A binder at this site on the addiction module antitoxin has to cover nonpolar side chains that lie among charged ones. The surface spans helices and a strand, so it presents both greasy patches and backbone groups available for hydrogen bonding, with acids and bases close by.

Target sequence: MYRLRFEKRVFKDLDKIPNNDALRIDNNIRMLKENPHPPGSKKLTGEHSLYRIRQGNYRIIYTVSHATREVRILAVRHRKEAYR

The starting binder is a nanobody (VHH): QVQLQESGGGLVQAGGSLTLSCAVSGLKSRYNLMGWFRQAPGKEREFVAAILTFVDEPYYTDSVKGRFTISRDNAKNTVFLQMNSLKPEDTAVYYCAAVDLRYSTDEPDPSAYAYWGQGTQVTVSS

In silico complex, binder last:
Amino acid sequence: MYRLRFEKRVFKDLDKIPNNDALRIDNNIRMLKENPHPPGSKKLTGEHSLYRIRQGNYRIIYTVSHATREVRILAVRHRKEAYR
Amino acid sequence: QVQLQESGGGLVQAGGSLTLSCAVSGLKSRYNLMGWFRQAPGKEREFVAAILTFVDEPYYTDSVKGRFTISRDNAKNTVFLQMNSLKPEDTAVYYCAAVDLRYSTDEPDPSAYAYWGQGTQVTVSS
Repeated sequence: MYRLRFEKRVFKDLDKIPNNDALRIDNNIRMLKENPHPPGSKKLTGEHSLYRIRQGNYRIIYTVSHATREVRILAVRHRKEAYR
Repeated sequence: QVQLQESGGGLVQAGGSLTLSCAVSGLKSRYNLMGWFRQAPGKEREFVAAILTFVDEPYYTDSVKGRFTISRDNAKNTVFLQMNSLKPEDTAVYYCAAVDLRYSTDEPDPSAYAYWGQGTQVTVSS
């Protein structure tokens, strides 16, 4: 359905995350191919097509282009990390 | 000590099919790009297909879309290239390649890949 693209930092972000959490995050990312707006997704203010989903204490930050059928994963952040 | 070993090459008639396999060992990261490249005599290696293994996201060069399918078997640490509707122009040595995604994500660029197999010959007769 949708193609996944990744910012390079995402793999470094994921490498810091405990294995069980990382596997659940992997699954949530995979599901974005079928539905880029799953239950619990939230559009972030101030950015066109910028979204967030949560898995445990982590946030998956991504953009969606419906025109090109592309989901781009930008970062995976812990809830306590400063976002900005 | 990452090791990649291709198998499944051979001689096939135009219109036929082959499946290439790449057995993979020694990768430390879960986040890998695995690719297939091919090289005809006197030409540079060219991109065929790649897969982001942790989410099974495939990428293809235009000339093989609809004919080739890249996939993997999680249980066997094996990456496959299913080649259908083969043409004489597909004749080449096919190489499996891999890289840790933390270092590179440029799927079509052979210089982005750190590890390479020895290659398997595919010959498509007319």

Residues are numbered sequentially along each chain, not by an antibody scheme. All structures and binding effects described here are computed, and none is measured.

At the start, the binder's CDR2 meets the target's strand at R3 to F6 and a helix bearing D26, R30 and K33. CDR3 lies against target F11, K12 and D15, while CDR1 reaches target L14, L23 and D26. Each variant carries replacements in the binder and is compared with the parent, the best design up to that point.

With R30F, L101Q and E107R, predicted binding is far weaker. In the parent, CDR1 R30 forms a salt bridge with target D26, CDR3 L101 rests on target F11, and E107 grazes target R5. The variant removes a charge pair, makes a nonpolar contact polar and brings like charges together. It has no reliable pose, and the causes cannot be separated.

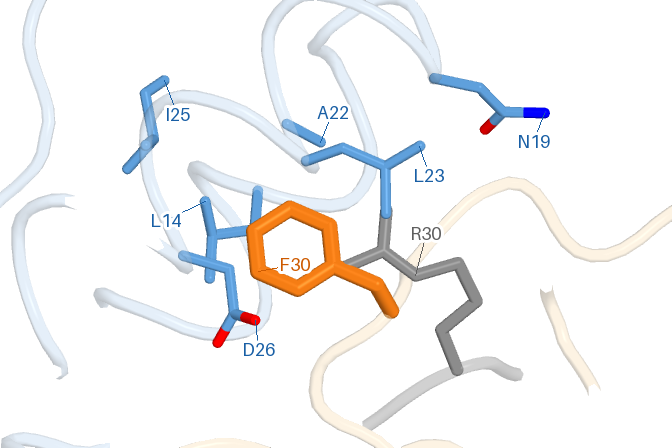
R30F near target L23 and D26, with the old side chain gray, the new one orange and target residues blue. Dashes in these pictures mark polar contacts in a single prediction; some don't hold up in repeat predictions, and the text doesn't count them.

The variant D56A, E57K, S104H is much less likely to bind, by the model. CDR2 E57 normally pairs with target K33 and hydrogen-bonds to the backbone of target L4, whereas D56 and S104 contribute little direct contact. A lysine facing target R3 and K33 plausibly causes repulsion, although the uncertain pose cannot confirm this.

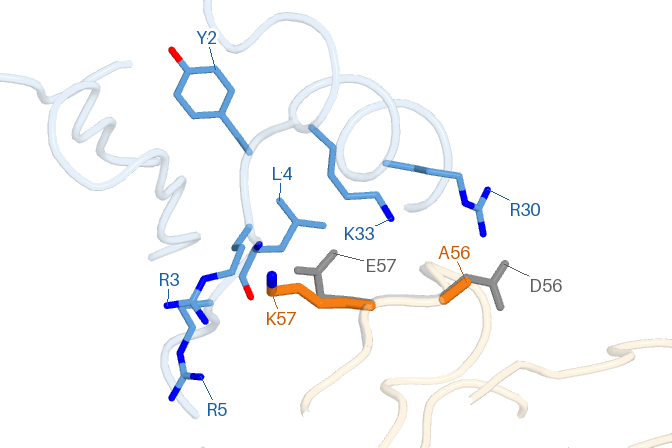
E57K and D56A, laid onto the parent's pose, near target R3, L4, R30 and K33.

P58T, P108S and D109S together are expected to enhance affinity. None of these positions holds a steady target contact, and the new T58 in CDR2 only brushes target R3. Binder V55 gains packing against target R30 but loses a backbone hydrogen bond to target K33. The contacts do not clearly explain the gain. This variant becomes the parent.

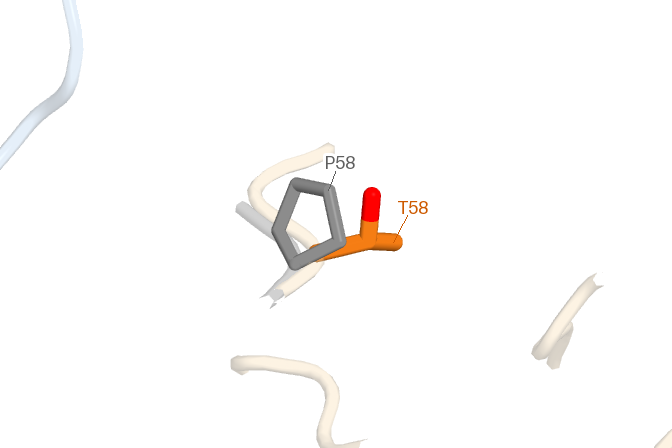
P58T, with no target residue close enough to be drawn.

The modelled interaction gets much weaker with F54W, E57R and T105V. The parent's F54 in CDR2 sits against target F6, F11 and D26, its E57 bridges target R3 and K33, and its T105 in CDR3 touches target F11. The larger ring may crowd the site and the arginine may repel the basic residues, but the model cannot place this variant with confidence.

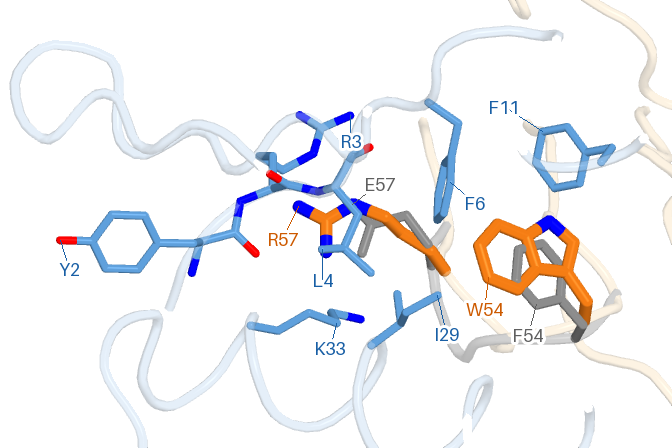
E57R and F54W, laid onto the parent's pose, near target R3, F6, F11 and K33.

R30Y with E57L is expected to reduce affinity. Binder Y30 makes no lasting contact where arginine hydrogen-bonds to target N19. Binder L57 still packs against target L4 but gives up the backbone hydrogen bond and the salt bridges to target R3 and K33. Binder F54 gains contact with target L14 and I29, which apparently does not offset the losses.

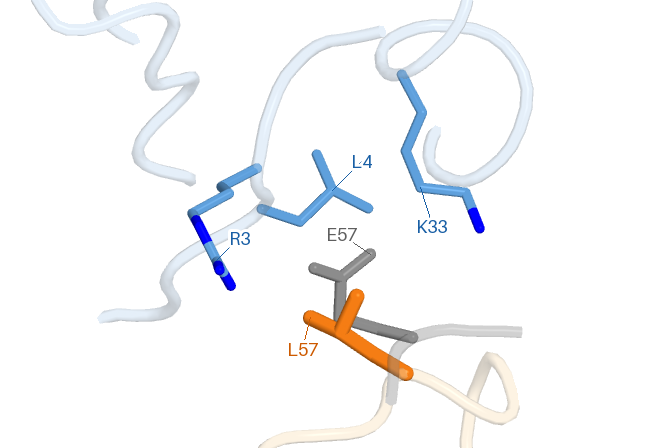
E57L beside target R3, L4 and K33.

For R102L and T105A, both in CDR3, predicted binding is far weaker. Binder R102 lays its chain along target F11 and K12 and ends in a salt bridge with target D15. Leucine cannot supply that charge, and alanine offers target F11 less surface than threonine does. No dependable complex emerges.

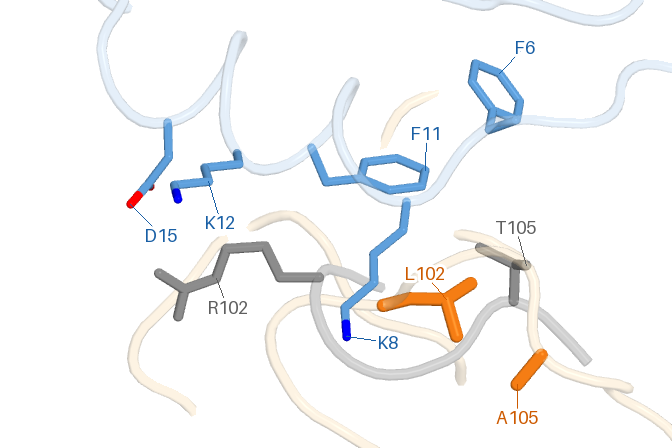
R102L and T105A near target K8, F11, K12 and D15.

Y31L combined with F54Y makes the nanobody much less likely to bind, by the model. In the parent, CDR1 Y31 covers target F11, L14 and D26, and F54 shares much of that surface. Losing one ring and adding a hydroxyl to the other could each disturb this largely nonpolar patch, but the pose is too uncertain to tell.

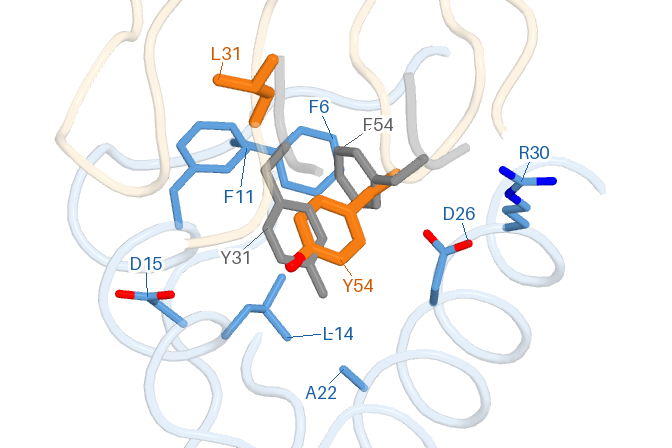
F54Y and Y31L near target F6, F11, L14 and D26.

L52R and T105S leave predicted binding about the same. CDR2 R52 packs against target F6 as leucine does, presumably through its aliphatic stem. Binder S105 loses target F11 and only skims K8. Elsewhere, binder R30 gains hydrogen bonds to the backbone of target L14 and I17, while F54 trades its backbone hydrogen bond to target R30 for packing on L14. The parent is kept.

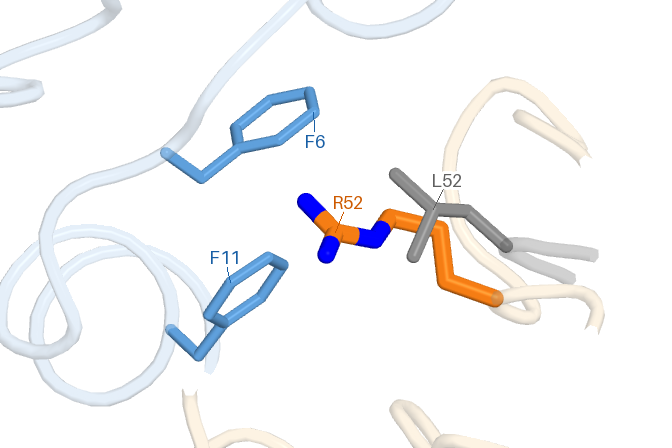
L52R beside target F6 and F11.

E57T with L101W is expected to reduce affinity sharply. Threonine is too short and lacks the charge to reproduce the glutamate's links to target R3 and K33, and tryptophan puts much more bulk where leucine meets target F11. Either might account for the failure to settle into a clear pose.

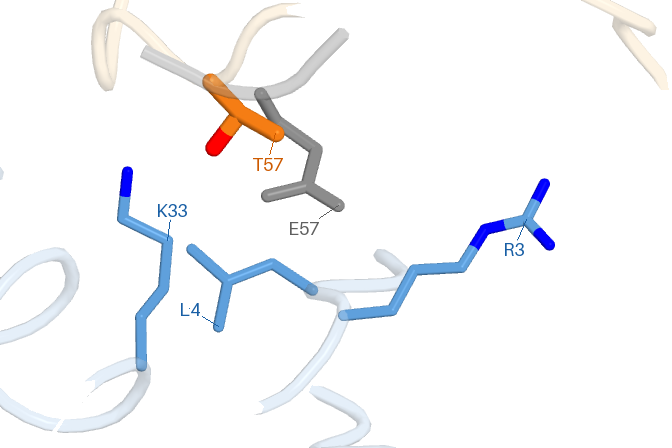
E57T beside target R3, L4 and K33.

With Y31N, V55N and T105V, the modelled interaction gets far weaker, and the binder's placement is unresolved. The asparagines put polar amides where Y31 covers target F11 and L14 and where CDR2 V55 packs against target L4 and R30. Valine also removes the hydroxyl at binder position 105. Lost nonpolar packing is a reasonable, though unisolated, explanation.

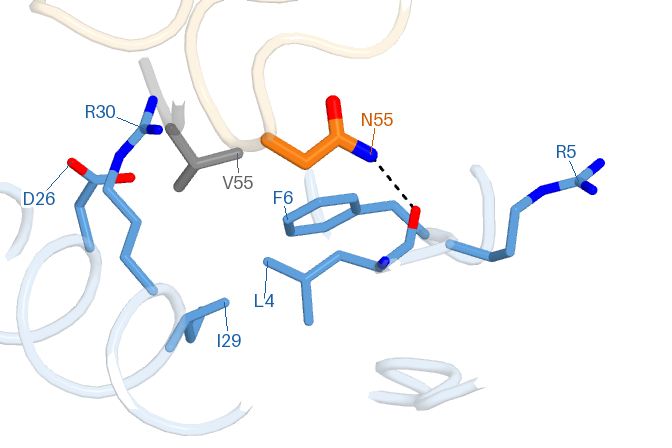
V55N near target L4, F6, I29 and R30.

The CDR3 pair L101F and R102I is much less likely to bind, by the model. Both original residues contact target F11, and both replacements are hydrophobic, yet no trustworthy pose results. Isoleucine cannot pair with target D15, which suggests that nonpolar surface alone is insufficient here, although the phenylalanine may also fit poorly.

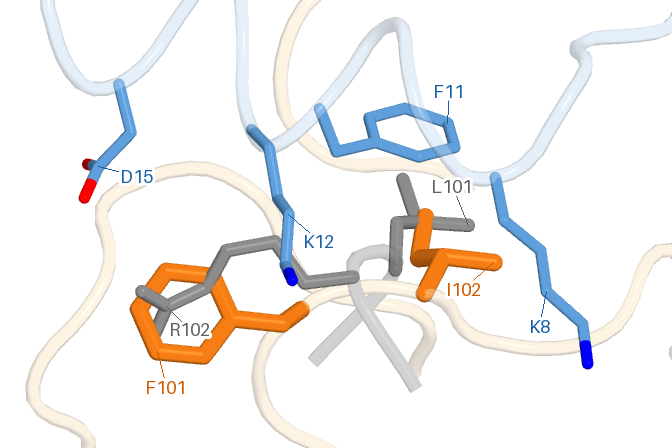
R102I and L101F near target F11, K12 and D15.

Predicted binding is far weaker with R102M and S104N, and the complex is poorly defined. Methionine keeps a long, flexible chain at binder position 102 but has no charge to offer target D15. Because binder S104 only grazes target K8, the missing salt bridge is the likelier cause.

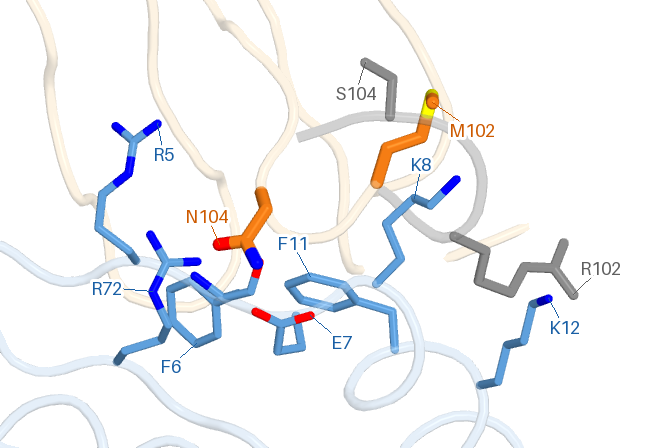
R102M and S104N, laid onto the parent's pose, near target K8, F11 and K12.

With L52I and D56S in CDR2, the modelled interaction gets stronger. Isoleucine keeps the contact with target F6, and serine gives up a marginal one with target K33. The larger changes are nearby: binder F54 loses its backbone hydrogen bond to target R30 but adds packing against L14 and I29, and binder V55 reaches target D26. The loop may seat more snugly. Both replacements pass into the new parent.

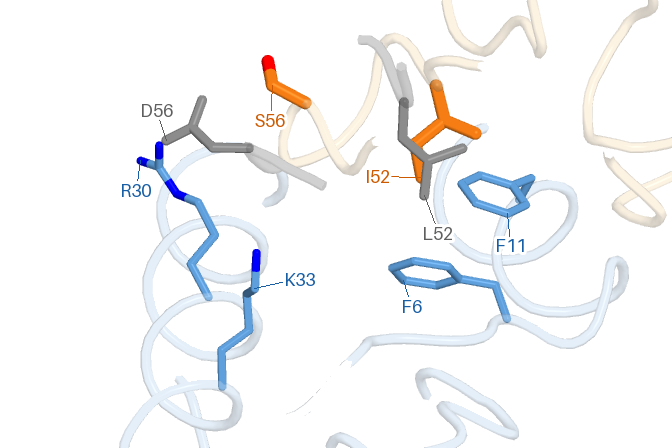
L52I and D56S near target F6, F11, R30 and K33.

K28T in CDR1 and T58P, which restores the original proline, make the nanobody more likely to bind, by the model. Neither position touches the target steadily, so the effect is probably indirect. Binder R30 gains a hydrogen bond to the backbone of target D15, F54 reaches target I25, and V55 adds a backbone hydrogen bond with target D26, while T105 loses packing on target F6. This variant is now the parent.

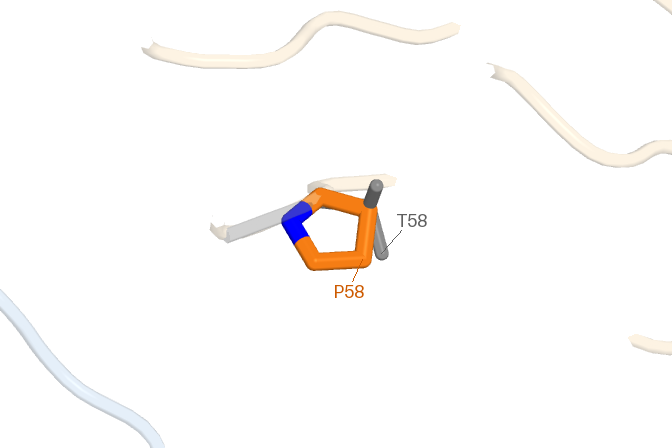
T58P, with no target residue near enough to appear.

F54L and T105S are expected to reduce affinity greatly. The parent's F54 contacts target F6, F11, L14, I25, D26 and I29, whereas leucine keeps only D26 and adds a backbone hydrogen bond to target R30. Binder S105 loses threonine's packing on target K8 and F11 and its hydrogen bond to the F6 backbone, and V55 lets go of target D26. Since T105S is tolerated alongside L52R in an earlier parent, the lost ring is the stronger suspect.

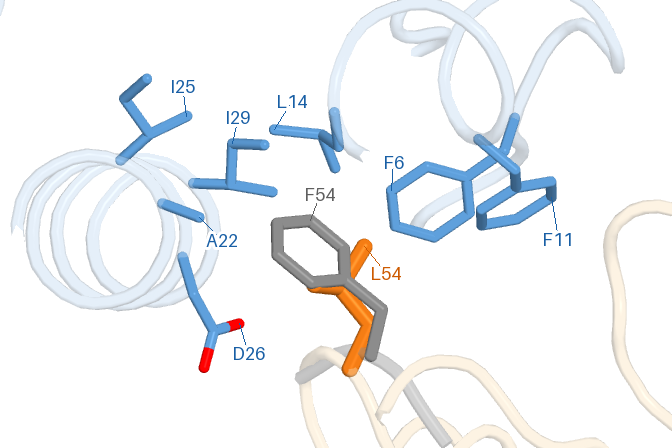
F54L among target F6, F11, L14, I25, D26 and I29.

With I52L and R102K, predicted binding is essentially unchanged. Binder L52 still meets target F6, and K102 reproduces both arginine's packing along target F11 and K12 and its salt bridge to D15. Set against the leucine, isoleucine and methionine variants, this points to positive charge as what position 102 needs. The parent stays.

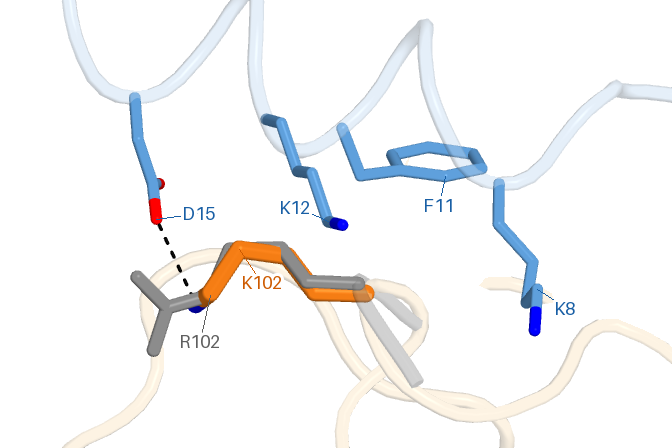
R102K beside target K8, F11, K12 and D15.

The best design overall carries K28T, L52I, D56S, P108S and D109S, with position 58 back at proline. Its predicted binding is far stronger than that of the starting nanobody, and its interface is modelled with confidence.

Final sequence: QVQLQESGGGLVQAGGSLTLSCAVSGLTSRYNLMGWFRQAPGKEREFVAAIITFVSEPYYTDSVKGRFTISRDNAKNTVFLQMNSLKPEDTAVYYCAAVDLRYSTDESSPSAYAYWGQGTQVTVSS

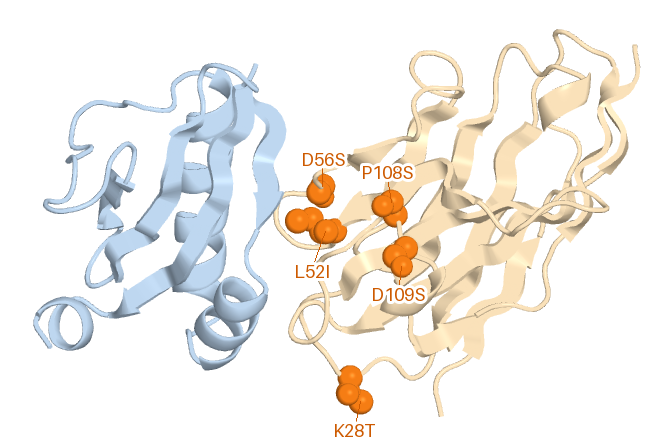
The final complex, with the target pale blue, the binder pale orange and side chains that differ from the start as orange spheres.

For this target, the predictions favor a nonpolar center flanked by matched charges. Binder F54 provides that center against target F6, F11, L14, I25 and I29, supported by aromatic Y31 and aliphatic V55 and L101. On one side, acidic E57 pairs with target K33 and bonds to the L4 backbone, as does Y59. On the other, a long basic residue at binder position 102, arginine or lysine, pairs with target D15. Binder R30 hydrogen-bonds to target N19 and the nearby backbone, and E107 pairs with target R5. Position 52 accepts several side chains able to pack on target F6, and position 105 is best left as threonine, though serine is tolerated in one setting.

The predictions disfavor removing or reversing the charge at binder position 57, removing it at 102, making position 30 aromatic, and exchanging Y31, F54, V55 or L101 for the residues tried. Because replacements come in groups, these assignments remain inferences. The computed gains come from keeping the main contact residues and varying conservative or peripheral positions, which may help the loops settle against the target.